Mutating a Nanobody Against tRNA-Uridine Aminocarboxypropyltransferase, Trial by Trial

The target is tRNA-uridine aminocarboxypropyltransferase from Alteromonadaceae, possibly one domain of it, and the binder is a nanobody. Residues are numbered sequentially along each chain.

Target sequence: MRQQCSTCHYPVKTCICHAVQPVSNLTEVIVLQHPKESLHAKNTVRLLQLALTKISTYVGKSADDFSPLRHKLSTDPKPTAVFYPSPDSSAISAVTSRDTTRITRVIFIDSSWKQAFGIWQNNPWLNQFTFYQLPAETTGQYHIRQSKLQHSLSTLEAVAYGLYYVEQLDPKPLVDLLCAFTQRWQTYIPVR
Starting binder sequence, the first baseline: QVQLQESGGGLVQAGGSLKLSCTASGLDFDDYDMGWFRQIARKKREFVASIQGPFGSTNYLDSVKGRFIISRDDAKNTLYLQMNSLKPEDTAVYYCAAGNSRWFTRRESAYDYWGQGTQVTVSS

Predicted structure:
């Protein structure tokens, strides 16, 4: 029988609550999570949910699945950007800090490439927003050393650096949380 | 069972060319970002080049820009690295890597699967 922490919902053996530092983000973060990703025990979007003050996660694939979000966006319109790492996305690093402070809401997709492409194809309502990508290489001294982990781990890192570019939020608390999480899993799971 | 197998390495004179290949099995190839890394003896593995999954955006180590060309053939599940104007400092074991992170493709941590490596030796 697997026991889970009642607060973070990770297995008790890999409970991460001790490493969580609340992060007061001003920019609302929305994560569109593919249903397959929501089932993974190691999915790190939950780390974002534990740490960020303004975050919502919507599980789905189709426009109908995202009806509650679409209603929210239509009744509370704010400057919103989508972070989607494609060659057609504008480089967030090329945008001045003055222009990025206009962005008050950001949307990320937690999925594989094919899953993200499917979400993109089935959700044309996303096209009303400006699309950005992050630099292929992270800048600064805050590096996340990840191997053998799910792509959702990269989503957490992408959110951390997205908030850095949009509102100058220090990525260190999220980066440290991610490092603590990977160390707990490496200690619990034998090295291959 | 995912497997990545490099080929095409060997000995070449400085200024010469080699084309590395990496065949993949056991994964949905076009759902993955692919990369080449190299390891000079007794040093940490370093990024050489990467190519994104469905969109094909590429990135290169500065010292190889203009000399190396990464490409992929999704129908053949094969990644390539065309290496031109080779220099002795390009001597290394070259590794193929596959990952599904979508972000930060210059980092080793973005890649879940790795090949065994192929030796490239550039003589002066």
């Amino acid at each position: 029988m697997r026991q889970q922490c009642s607060t973070c919902h990770y297995p008790v053996k890999t409970c991460i609550c001790h490493a969580v530092q609340p992060v007061s983000n001003l920019t609302e973060v929305i994560v569109l999570q593919h249903p397959k990703e929501s089932l993974h025990a190691k999915n790190t979007v939950r780390l974002l949910q534990l740490a960020l003050t303004k975050i919502s996660t919507y599980v789905g694939k189709s426009a109908d699945d995202f009806s509650p979000l679409r209603h929210k966006l239509s009744t509370d319109p704010k400057p919103t950007a989508v972070f989607y790492p494609s060659p057609d996305s504008s480089a967030i690093s090329a945008v001045t800090s003055r222009d990025t402070t206009r962005i008050t809401r950001v949307i990320f997709i937690d999925s594989s490439w094919k899953q993200a492409f499917g979400i993109w194809q089935n959700n044309p309502w996303l096209n009303q927003f400006t699309f950005y990508q992050l630099p292929a290489e992270t800048t600064g001294q805050y590096h996340i050393r990840q191997s053998k982990l799910q792509h959702s781990l990269s989503t957490l890192e992408a959110v951390a650096y997205g908030l850095y570019y949009v509102e100058q939020l220090d990525p260190k608390p999220l980066v440290d949380l991610l490092c603590a999480f990977t160390q707990r899993w490496q200690t619990y799971i034998p090295v291959r | 069972q995912v497997q990545l197998q490099e080929s095409g390495g060997g000995l070449v004179q400085a200024g010469g060319s080699l084309k590395l290949s990496c065949t993949a099995s056991g994964l949905d190839f076009d759902d993955y970002d692919m990369g080449w890394f190299r390891q000079i003896a007794r040093k940490k593995r370093e990024f050489v080049a990467s190519i994104q999954g469905p969109f094909g955006s590429t990135n290169y180590l500065d010292s190889v820009k203009g000399r190396f060309i990464i490409s992929r053939d999704d129908a053949k599940n094969t990644l390539y690295l065309q290496m031109n104007s080779l220099k002795p400092e390009d001597t290394a074991v070259y590794y193929c890597a596959a990952g599904n992170s979508r972000w930060f493709t210059r980092r080793e941590s973005a890649y879940d699967y790795w090949g065994q490596g192929t030796q490239v030796t550039v003589s002066s």

All structures and binding outcomes below are computed from modelled complexes; none is measured.

Trial 1. Introducing Y111→D into the binder is predicted to lower its affinity for the target. Y111 sits in CDR3 and has no lasting contact with the target in the baseline model. With D111 the complex no longer settles into a dependable pose, so no new contact can be read. The contacts do not explain the loss, since Y111 had none to give up. The baseline stays as it was.

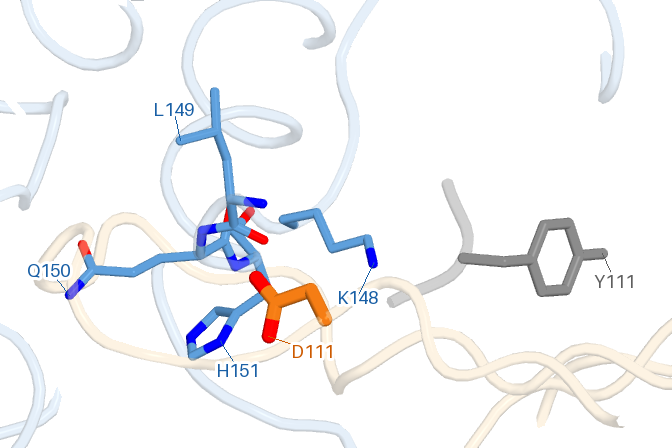
Y111→D laid onto the earlier design's pose, with the old side chain gray, the new one orange and target residues K148, L149, Q150 and H151 blue. Each close-up shows one of several predicted models, with close polar atoms joined by dashes; the description keeps to bonds found in a majority of the models.

Trial 2. For binding to the target, S109→Y is predicted to be harmful. S109, also in CDR3, is a small polar residue that packs against the target's Q146. The model of the tyrosine variant gives no reliable placement at the interface. Tyrosine is much larger than serine, so crowding is a plausible cause, though only an inference. S109 stays in the baseline.

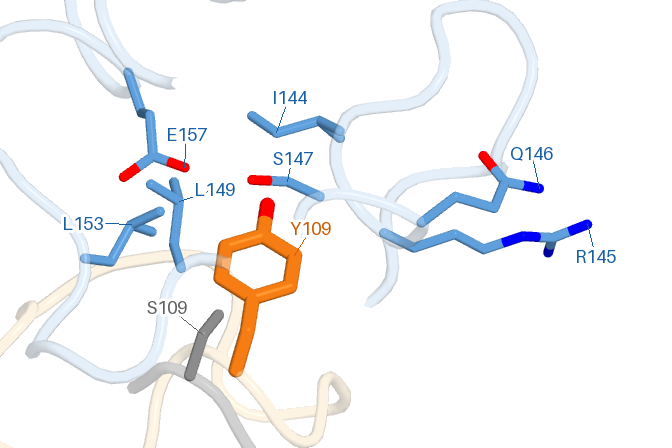
S109→Y in CDR3, near target residues I144, R145, Q146, S147, L149, L153 and E157.

Trial 3. Y111→R, binder against the target: a predicted regression from the baseline. This is the position of trial 1, now given a positive charge instead of a negative one. Again the modelled pose is not dependable, and again the baseline tyrosine had no steady target contact to lose. Both charges fare worse than the tyrosine, but the contacts do not show why. Y111 is kept.

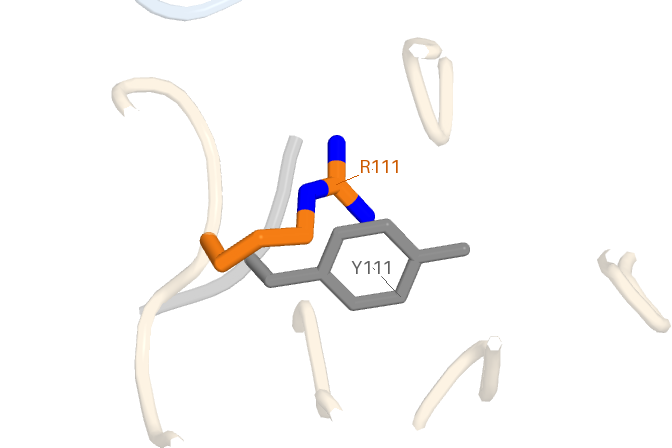
Y111→R in CDR3, with no target residue close enough to be drawn.

Trial 4. In the presence of S109→L, binding to the target appears essentially unaffected in the model. The leucine still packs against the target's Q146, as the serine did, and the backbone of L109 gains an H-bond to Q150. That extra bond brings no predicted gain. One inference is that this spot offers a greasy side chain little reward, as the neighbor it packs on, Q146, is polar. The mutation is not carried forward.

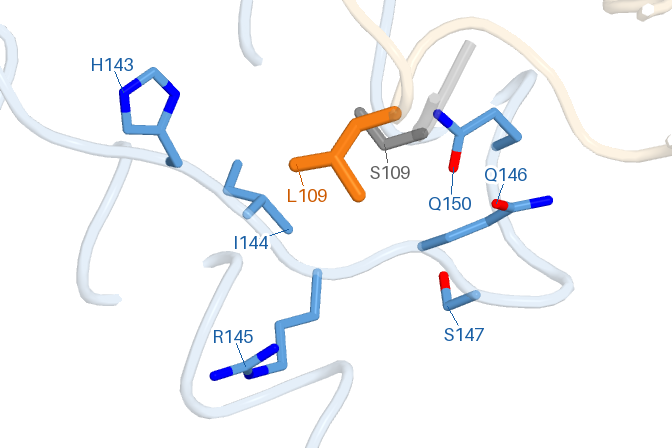
S109→L in CDR3, near target residues H143, I144, R145, Q146, S147 and Q150.

Trial 5. Introducing R102→P into the binder is predicted to lower its affinity for the target. In the baseline the side chain of R102, in CDR3, H-bonds to the backbone of the target's I109 and S111 and packs against W113. Proline has no charged or H-bonding side chain, so it cannot replace those bonds, which probably contributes to the loss. The variant has no trustworthy pose to show what takes their place. R102 stays.

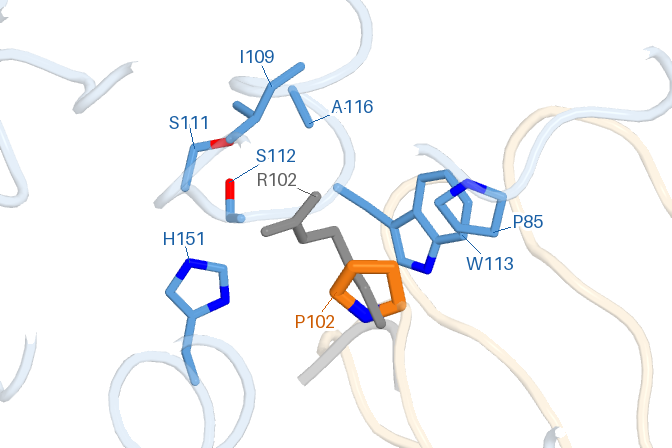
R102→P in CDR3, near target residues P85, I109, S111, S112, W113, A116 and H151.

Trial 6. For binding to the target, D31→E/F55→W/R107→P is predicted to be harmful. In the baseline, D31 of CDR1 H-bonds to S112 and to the backbone of W113 and K114. F55 of CDR2 packs against Y84, S86, P87, W113 and F117, and R107 of CDR3 forms a salt bridge with the target's E157. None of the three replacements has a dependable modelled contact. Losing the positive charge opposite E157 is a likely cost, but the three mutations came together and the blame cannot be divided. All three are dropped.

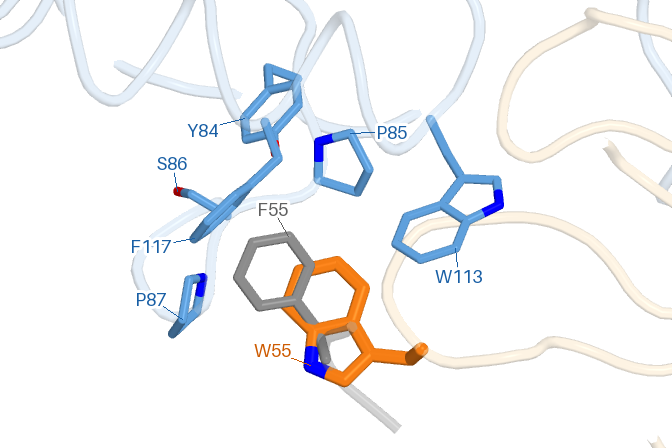
F55→W in CDR2, near target residues Y84, P85, S86, P87, W113 and F117.

Trial 7. R107→F, binder against the target: a predicted regression from the baseline. Here R107 changes alone. The arginine's contact is its salt bridge with the target's E157, and phenylalanine, being uncharged, cannot form one. That loss is the simplest inferred reason for the result, although the variant's own pose is too uncertain to confirm it. R107 is retained.

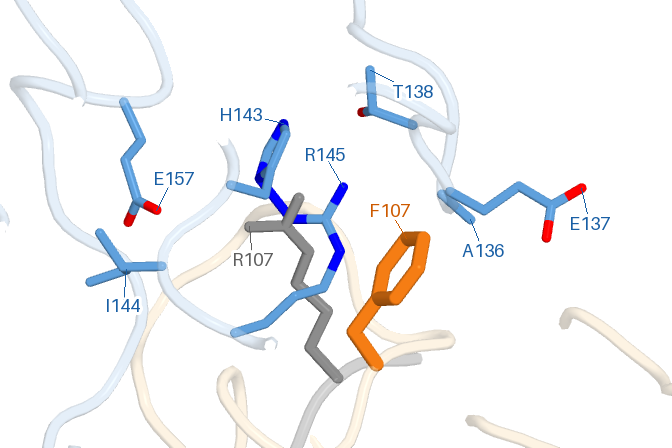
R107→F in CDR3, near target residues A136, E137, T138, H143, I144, R145 and E157.

Trial 8. In the presence of S109→G, binding to the target appears enhanced in the model. The packing against Q146 goes, and the backbone of G109 H-bonds to Q150. The whole pose shifts: the backbone of S101 gains an H-bond to S154, W103 reaches F108 and F104 reaches T139, while W103 leaves Q133 and R106 no longer packs on E137. L109 made the same backbone bond to Q150 without a gain, so that bond alone does not explain the result. Glycine's minimal size may let the loop settle better. S109→G is carried forward, and the baseline now has G109.

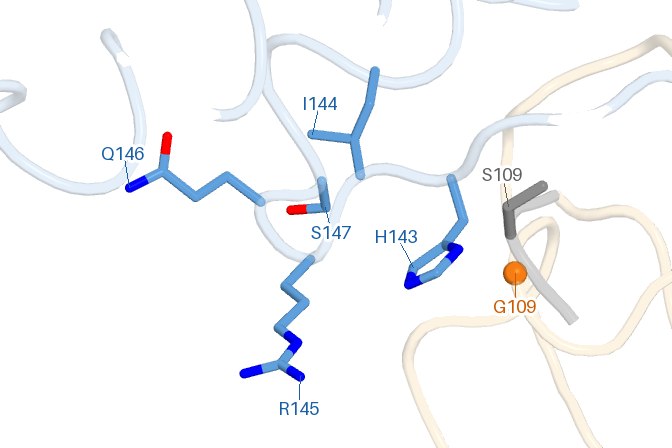
S109→G in CDR3, near target residues H143, I144, R145, Q146 and S147.

Trial 9. Introducing D33→N into the binder is predicted to lower its affinity for the target by a large margin. D33, in CDR1, H-bonds to the target's W113 and packs against it. Asparagine is similar in size and still polar, but it lacks the negative charge. That charge may matter in this baseline, yet the variant has no reliable pose, so the contacts cannot settle the point. D33 stays.

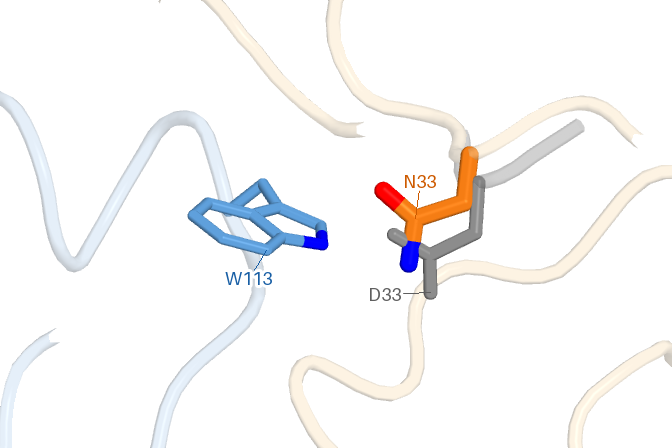
D33→N in CDR1, near target residue W113.

Trial 10. For binding to the target, D30→K/G53→T/Y111→W is predicted to be very harmful. D30, in CDR1, forms a salt bridge with the target's K114. G53, in CDR2, only grazes W113, and Y111 makes slight contact with Q150. Lysine at 30 would set a positive charge near another, so repulsion is a reasonable inference for part of the loss. The combination does not isolate it, and the modelled pose is unreliable. The baseline does not change.

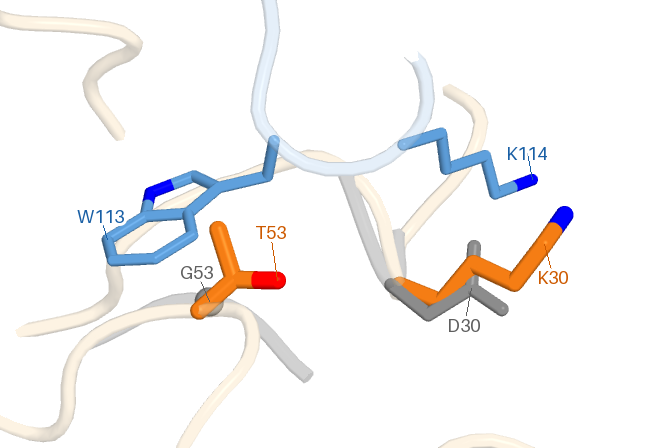
D30→K and G53→T laid onto the earlier design's pose, near target residues W113 and K114.

Trial 11. F55→I/N100→T/R102→W, binder against the target: a large predicted regression from the baseline. F55 packs on Y84, P87, W113 and F117, and N100 in CDR3 lies lightly against S147, Q150 and H151. R102 H-bonds to T155 and to the backbone of I109 and S111, while packing on S111, S112 and W113. Isoleucine lacks the aromatic ring of F55, and tryptophan lacks the charge of R102, so either change could cost contacts. Which one matters is unresolved, as no dependable pose emerges. None is kept.

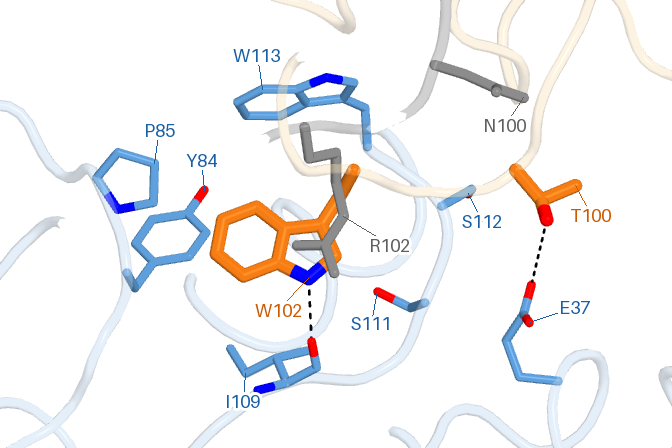
R102→W and N100→T in CDR3, near target residues E37, Y84, P85, I109, S111, S112 and W113.

Trial 12. In the presence of D33→G/F104→H/D112→A, binding to the target appears strongly diminished in the model. D33 holds W113, F104 packs broadly on L134, T138, T139, G140, E157, A158 and Y161, and D112 packs on S147. Histidine is smaller and more polar than phenylalanine, so weaker packing in that broad contact is a plausible part of the loss. The three changes cannot be separated, and the interface is not confidently placed. The baseline is unchanged.

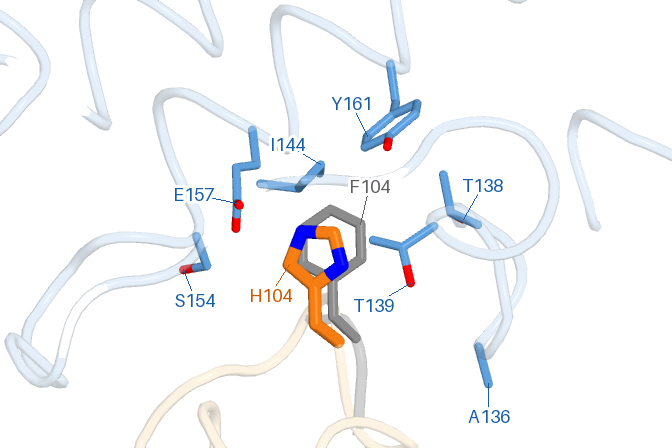
F104→H in CDR3, near target residues A136, T138, T139, I144, S154, E157 and Y161.

Trial 13. Introducing D33→N/G53→L/R102→L into the binder is predicted to raise its affinity for the target by a large margin. L102 now packs on Y84, P85, W113 and A116, replacing the H-bonds of R102, and L53 packs on W113, which G53 only grazed. N33 makes only slight contact with W113. The pose shifts: D28 and D30 lose their salt bridges with K114, while D31 gains one and its backbone H-bonds to W113. Added nonpolar packing is a likely reason, but the trial does not divide the credit. All three join G109 in the new baseline.

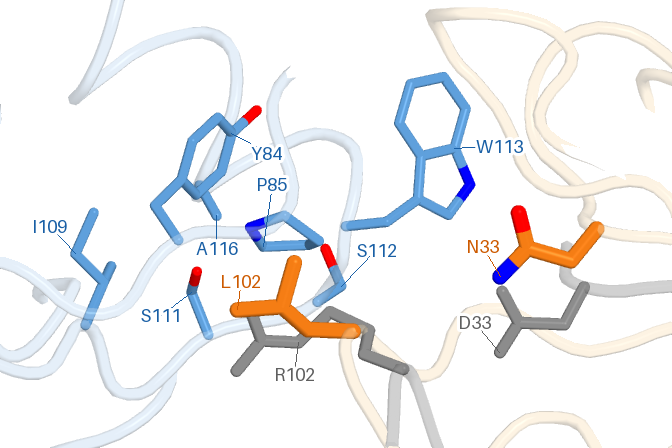
R102→L and D33→N, near target residues Y84, P85, I109, S111, S112, W113 and A116.

Trial 14. For binding to the target, L102→R is predicted to be very harmful. This restores the original arginine while N33, L53 and G109 remain. R102 regains an H-bond to the backbone of I109 and packs on S112, W113 and A116, but the contacts with Y84 and P85 go. W103 also leaves Y84 and P85, and N100 loses its backbone-to-backbone bond with W113. The inference is that nonpolar packing outweighs the arginine's H-bond in this background. L102 stays.

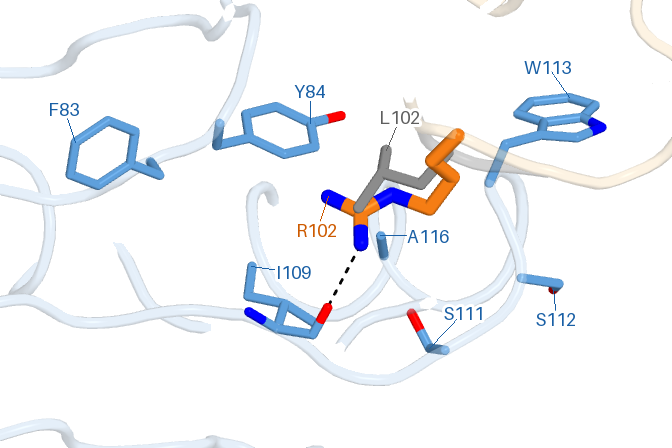
L102→R in CDR3, near target residues F83, Y84, I109, S111, S112, W113 and A116.

Trial 15. N33→L/L102→H/R107→W, binder against the target: a large predicted regression from the baseline. N33 grazes W113, L102 packs on Y84, P85, W113 and A116, and R107 bridges to E157. Histidine is more polar than leucine, and tryptophan cannot keep the salt bridge, so both changes may contribute. The shares remain unknown, because the model yields no dependable pose. The baseline keeps N33, L102 and R107.

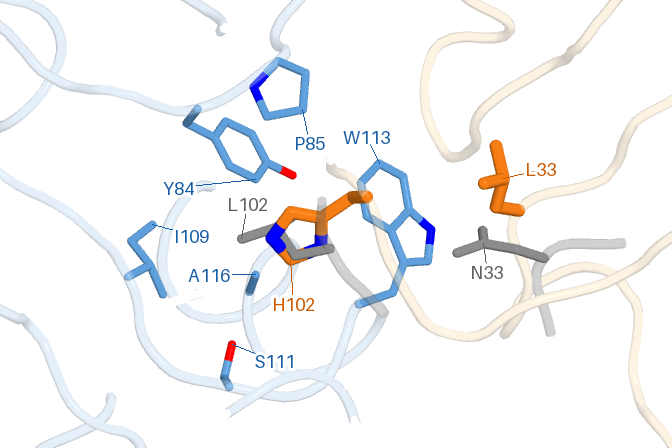
L102→H and N33→L, near target residues Y84, P85, I109, S111, W113 and A116.

The overall best is therefore the design from trial 13, carrying D33→N, G53→L, R102→L and S109→G. Its predicted binding is far better than that of the starting binder, and its modelled interface is confident.

Final binder sequence: QVQLQESGGGLVQAGGSLKLSCTASGLDFDDYNMGWFRQIARKKREFVASIQLPFGSTNYLDSVKGRFIISRDDAKNTLYLQMNSLKPEDTAVYYCAAGNSLWFTRREGAYDYWGQGTQVTVSS

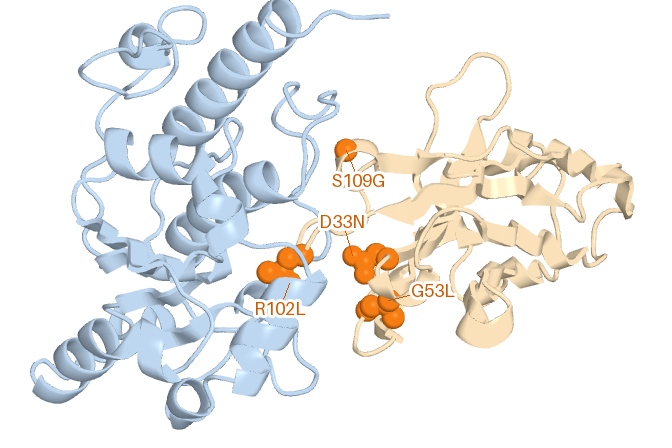
The whole final complex, with the target pale blue, the binder pale orange and the side chains that differ from the start shown as orange spheres.

What this target wants from a binder

The predictions favor a nonpolar patch against the target's Y84, P85, W113 and A116. Position 102 is central: leucine serves it best in the final background, where arginine alone is far worse. Proline also fails in the starting background, so being nonpolar is not enough. L53 adds packing on W113, but its separate value is untested.

F55, W103 and F104 supply broad aromatic packing in the final model. Keeping them is sensible, though F55 and F104 were changed only in combinations and W103 never was.

Charge matters at the edges. The predictions favor a positive residue at 107, opposite E157; phenylalanine alone is worse there, and the combinations with proline or tryptophan also fail. R106 pairs with E137 and D31 with K114, so both are worth preserving, with less certainty.

At 109, glycine is favored, leucine is neutral and tyrosine is harmful, which argues against a bulky ring. At 111, keep tyrosine: aspartate and arginine each do worse, for reasons the contacts do not reveal. Position 33 depends on its surroundings: asparagine alone is harmful in an earlier background yet present in the best design. It is safer to judge that residue together with 53 and 102 than to treat it as a gain in its own right.